Interviewer: The target is the neutrophil gelatinase-associated lipocalin-like protein of Cavia porcellus: MTLDLLFLNLTLLGAVKPQEQVFNITVLPTFPPINPVPLQPKFQYDKFQGKWYTIAMADSRIRNGKQKGLNMQSVTYMLIQNYNYVVITTMLRGQGCDHWTRVFFPAHLPGDFIQETISASHRAIQRFSMRVADTDYDQFAVMAFTQVFKDRVLFYLTLYGRTKELSPRLKKYFIRYAKYAGLTEDNVVFHTRIEKCISD

The starting antibody Fv, numbered sequentially along each chain, is: VH: QVQLVESGGGLVQPGGSLRLSCAASGFTFSNYPMSWVRQAPGKGLEWVSAILPNPSDTYYADSVKGRFTISRDNSKNTLYLQMNSLRAEDTAVYYCAREIYSGGTPNILDVWGQGTLVTVSS VL: QSALTQPASVSGSPGQSITISCTGTSSNIGGDYDVSWYQQHPGKAPKLMIYGNSNRPSGVSNRFSGSKSGNTASLTISGLQAGDEADYYCSSGTDTSDIGVFGTGTKVEIK

Designer: Every structure here is predicted, and every effect rests on a computed assessment of the interface, not a measurement.

Interviewer: What happens with heavy P33H and S102T?

Designer: The calculation strongly disfavors them. In the starting design, our reference, heavy P33 rests against target Y180, while heavy S102 grazes target D134 and Y173. The candidate has no reliable pose, so crowding by the larger histidine is only a possibility.

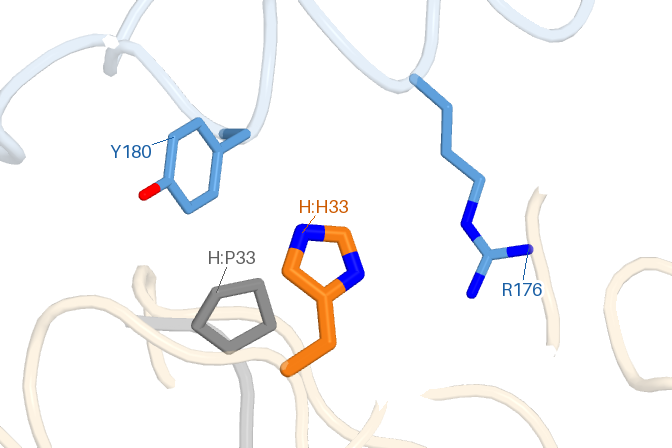
Heavy P33H near target R176 and Y180, with the old side chain gray, the new one orange and target residues blue. Only one of the repeated predictions is pictured each time, with dashes for its possible hydrogen bonds; the description keeps to bonds found in a majority of the models.

Interviewer: And heavy N31F with G104F?

Designer: That scores far below the reference. Heavy N31 originally touches target P36, and the heavy G104 backbone hydrogen-bonds to target D134 and R169. No dependable pose emerges. Glycine allows close approaches and backbone angles that phenylalanine may not.

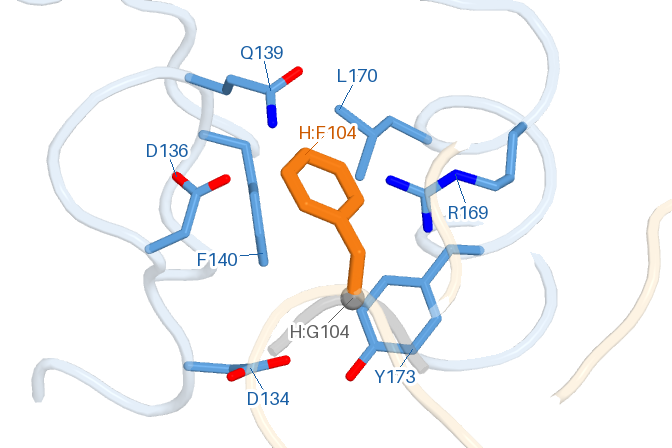
Heavy G104F laid onto the reference pose, near target D134, F140 and R169.

Interviewer: What about heavy G104N with light G31D and Y33F?

Designer: It underperforms badly in silico. All three original residues meet target R169, light G31 only faintly. The new arrangement is uncertain, but two failed replacements suggest that heavy position 104 needs glycine, though neither comes alone.

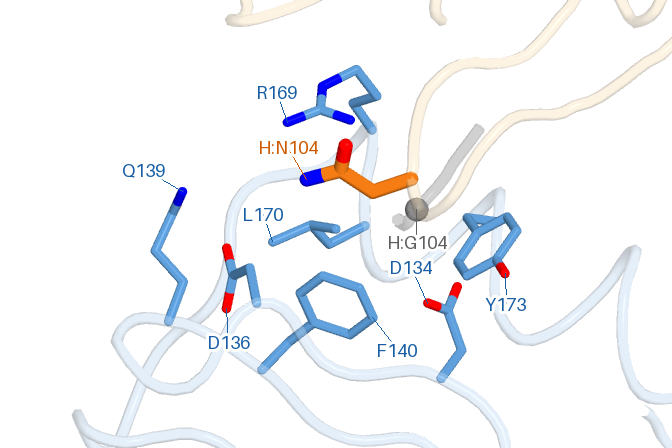
Heavy G104N near target D134, R169 and Y173.

Interviewer: How do heavy L52D and T105M fare?

Designer: They are computed to be very unfavorable. Heavy L52 lies against target K179, and heavy T105 brushes target Y173. Aspartate could attract lysine's charge but offers little to its hydrocarbon stem. Without a trustworthy pose, that explanation remains a guess.

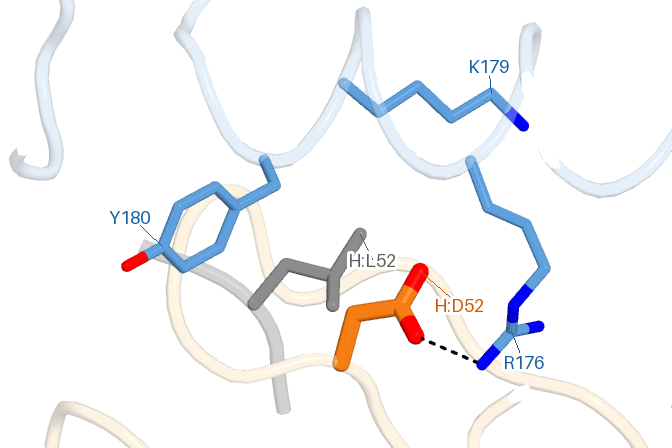
Heavy L52D beside target R176, K179 and Y180.

Interviewer: Suppose the swaps are heavy L52Y and P106L.

Designer: The candidate scores below the reference. Heavy Y52 keeps target K179 and adds packing and a hydrogen bond with target R176. Heavy L106 extends proline's contact with target Y173 to K172 and R176, and heavy Y59 trades packing against target R176 for a hydrogen bond to K179. However, heavy Y101 loses its hydrogen bond to target R176, as does heavy G104 to target D134. The added bulk may unsettle CDR-H3.

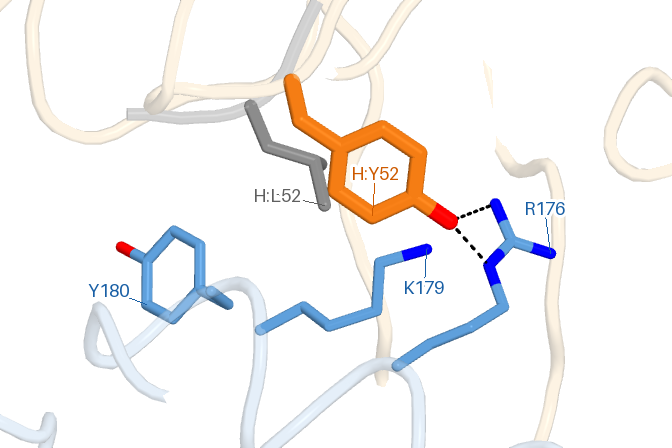
Heavy L52Y with target R176, K179 and Y180.

Interviewer: What comes of heavy G103Y with light D32W?

Designer: The pair is heavily disfavored by the calculation. In the reference, backbone hydrogen bonds join heavy G103 to target D134 and light D32 to target R169. Large rings might obstruct these approaches, but the candidate cannot be placed with confidence.

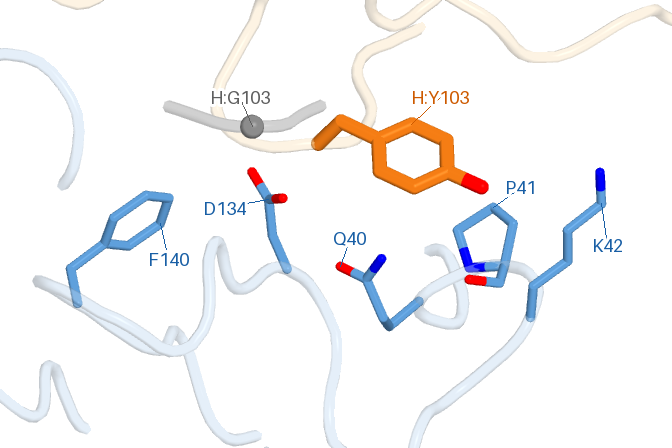
Heavy G103Y near target P41, D134 and F140.

Interviewer: And heavy N31Y and S102G with light D98P?

Designer: Together they score far below the reference. Heavy Y31 keeps target P36 and adds N35, while heavy G102 stays marginal. Light P98 retains the backbone hydrogen bond to target R176 but loses aspartate's salt bridge to target K172, a plausible cost. Heavy Y59 also stops packing against target R176.

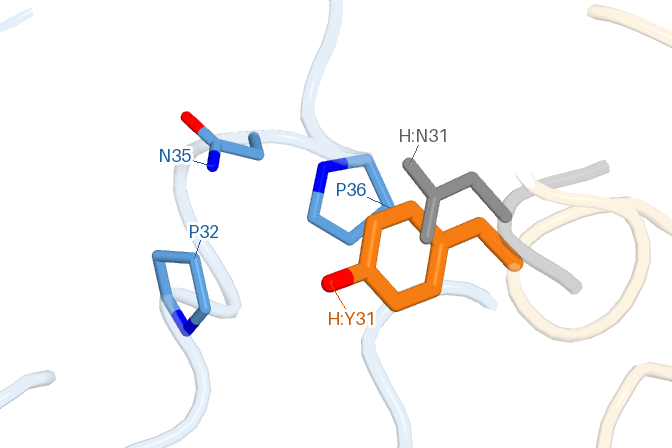
Heavy N31Y beside target P32, N35 and P36.

Interviewer: How about heavy P53H and S102P?

Designer: These underperform by a wide margin in silico. Heavy P53 normally sits against target Y180, and heavy S102 hardly engages the target. Removing one proline and adding another could reshape both loops, though there is no credible pose to confirm it.

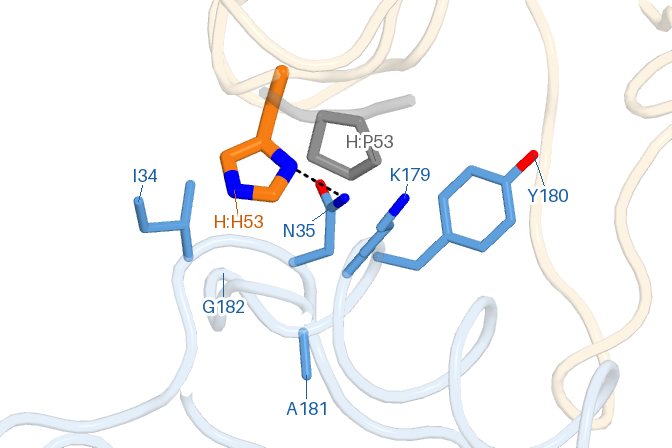
Heavy P53H near target N35, Y180 and G182.

Interviewer: Take heavy L52I with light D32Q.

Designer: That is computed to be highly unfavorable. Isoleucine moves the branch point of a side chain touching target K179, and glutamine removes a negative charge beside target R169. Either could matter, but the new contacts are unresolved.

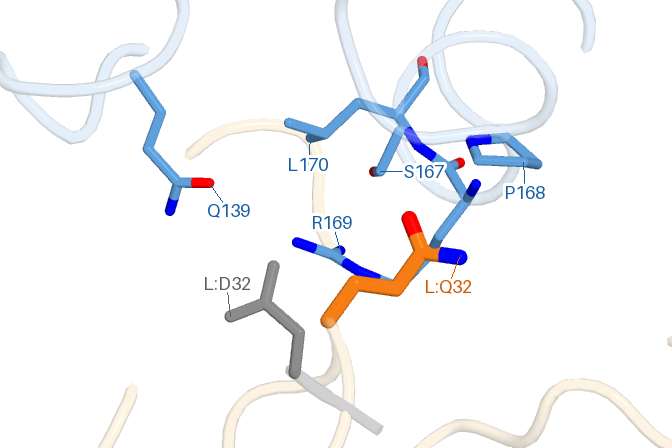
Light D32Q laid onto the reference pose, near target P168, R169 and L170.

Interviewer: What do heavy P53L and S102R do with light S97T?

Designer: They score well below the reference, a large drop with no settled pose. Heavy P53 has the firmest original contact, with target Y180; heavy S102 is peripheral, and light S97 only skims target K172. The contacts cannot single out a cause.

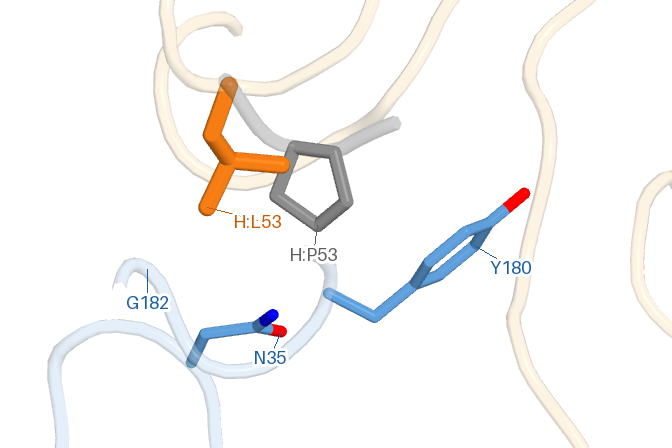
Heavy P53L near target N35, Y180 and G182.

Interviewer: And light D34S with G93E?

Designer: This candidate is favored by the calculation and becomes the reference, with both swaps retained. Neither original residue holds a steady target contact, nor does light S34, but light E93 forms a salt bridge with target R169. Glutamate's reach and charge plausibly explain the gain, although the serine may help indirectly.

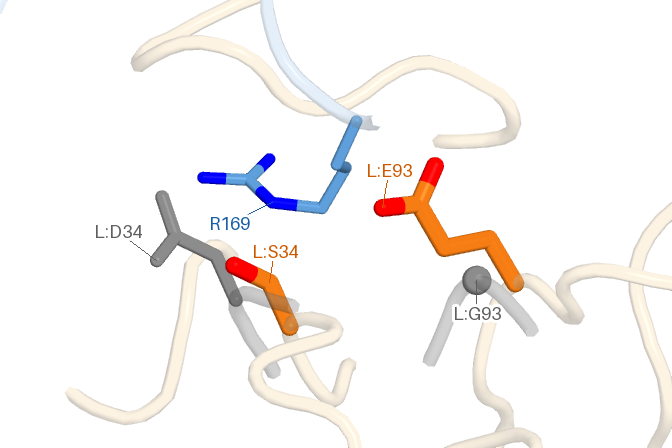
Light G93E and D34S with target R169.

Interviewer: What of heavy Y101V, S102W and T105M?

Designer: They underperform the new reference severely in silico. Heavy Y101 nestles among target Y173, R176, Y177 and Y180 and hydrogen-bonds to R176. Valine probably cannot cover that helical face, while the other swaps add bulk where contact with target Y173 is slight. No reliable pose results.

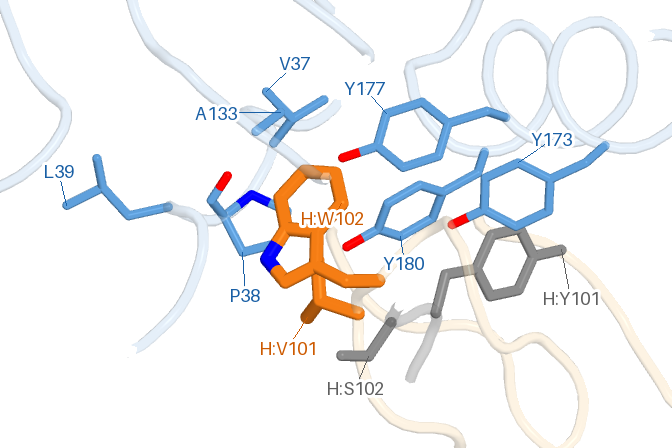
Heavy S102W and Y101V laid onto the reference pose, near target L39, Y173, Y177 and Y180.

Interviewer: How does heavy L52Y fare with light D98P?

Designer: The calculation disfavors it sharply. Heavy Y52 touches target Y180 as well as K179, but light P98 again gives up the salt bridge to target K172. Target R169 loses its salt bridge with light D32 and its packing with light Y33. New hydrogen bonds, from heavy N107 to target R176 and light S34 to target R169, apparently cannot compensate.

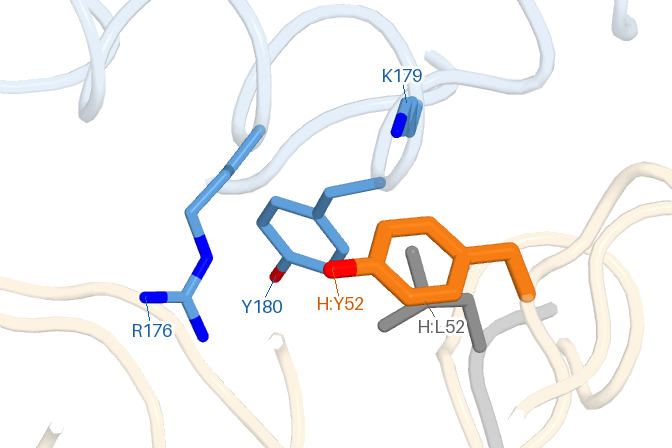
Heavy L52Y beside target R176, K179 and Y180.

Interviewer: And heavy D57Q with Y101I?

Designer: That scores below the reference. Heavy Q57 firms up a faint contact with target K179 and hydrogen-bonds to the target L183 backbone, while light T94 and S97 gain backbone bonds to target K172. Heavy I101 still touches the target tyrosines but loses both packing and hydrogen bonding with target R176, which may outweigh those gains.

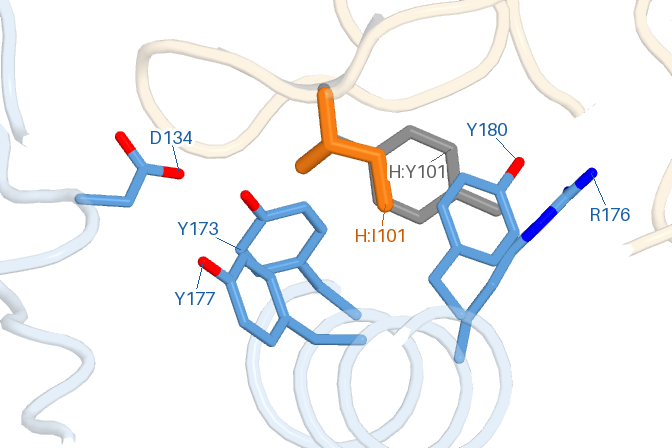
Heavy Y101I among target Y173, R176, Y177 and Y180.

Interviewer: What happens with heavy Y59D, Y101F and S102R?

Designer: The candidate outperforms the reference in silico, and all three swaps carry forward. Heavy F101 loses the hydrogen bond but keeps all of tyrosine's packing, including target R176, suggesting that the ring matters more than the hydroxyl. Heavy R102 reaches target P41, and heavy D59 drops glancing contacts with target R176 and K179. Heavy D57 gains a salt bridge to target K179, and light T94 a backbone bond to target K172. No swap earns sole credit, and heavy S102R also appears in an earlier, strongly disfavored candidate.

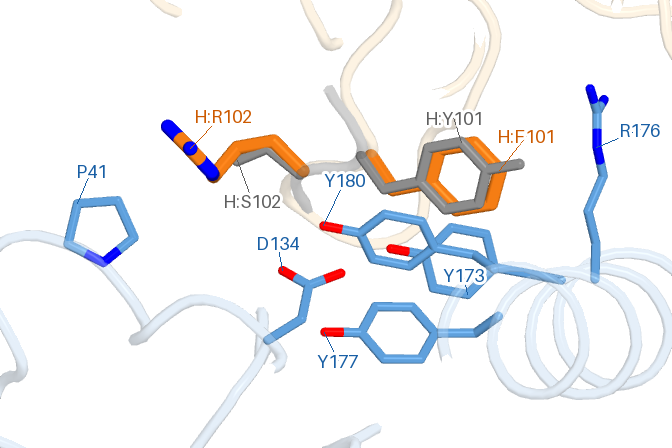
Heavy Y101F and S102R with target P41, Y173, R176, Y177 and Y180.

Interviewer: How about heavy L52Y with P53R?

Designer: The pair is computed to be favorable, and both are kept. Heavy Y52 retains target K179, adds Y180 and hydrogen-bonds to R176. Heavy R53 exchanges proline's contact with target Y180 for P36, A181 and G182, hydrogen-bonding to the backbones of the first two. Heavy N107 gains a hydrogen bond to target R176, and light D98 replaces heavy D57 as the salt-bridge partner of target K179. Arginine may reach backbone carbonyls that histidine and leucine cannot engage. Heavy L52Y also occurs in two disfavored candidates, so its own contribution is unclear.

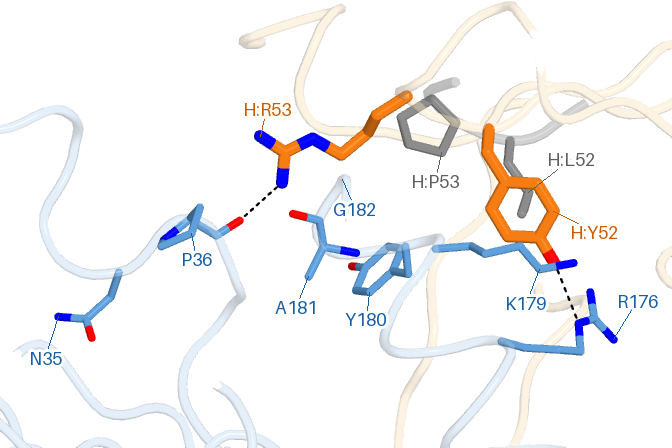
Heavy P53R and L52Y with target P36, R176, K179, Y180 and A181.

Interviewer: Which design comes out best overall?

Designer: This one, which scores far above the start and has a confidently predicted interface. It carries heavy L52Y, P53R, Y59D, Y101F and S102R, plus light D34S and G93E: VH: QVQLVESGGGLVQPGGSLRLSCAASGFTFSNYPMSWVRQAPGKGLEWVSAIYRNPSDTDYADSVKGRFTISRDNSKNTLYLQMNSLRAEDTAVYYCAREIFRGGTPNILDVWGQGTLVTVSS VL: QSALTQPASVSGSPGQSITISCTGTSSNIGGDYSVSWYQQHPGKAPKLMIYGNSNRPSGVSNRFSGSKSGNTASLTISGLQAGDEADYYCSSETDTSDIGVFGTGTKVEIK

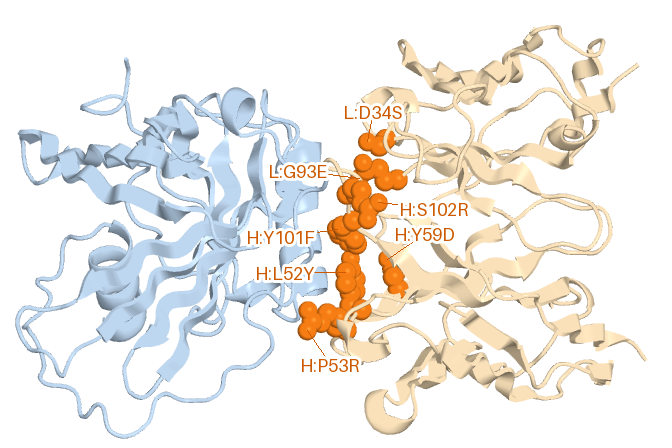
The whole final complex, with the target pale blue, the binder pale orange and side chains that differ from the start as orange spheres.

Interviewer: So what does this target want from a binder?

Designer: The predictions favor an aromatic ring at heavy 101 against target Y173, R176, Y177 and Y180. Around it, they favor acids facing the helix's positive charges: light D32 and E93 for target R169, heavy E99 for target R176, and light D98 for target R176 and K179. Heavy Y52 and R53 together extend the interface toward target P36 and A181.

They also favor keeping glycine at heavy 103 and 104, whose backbones bond to target D134, and proline at heavy 33 and 106, against the target tyrosines. Candidates that enlarge those residues, put an aliphatic side chain at heavy 101, or remove the charge at light 32 or 98 all score lower. Because every swap comes with others, these preferences remain inferences.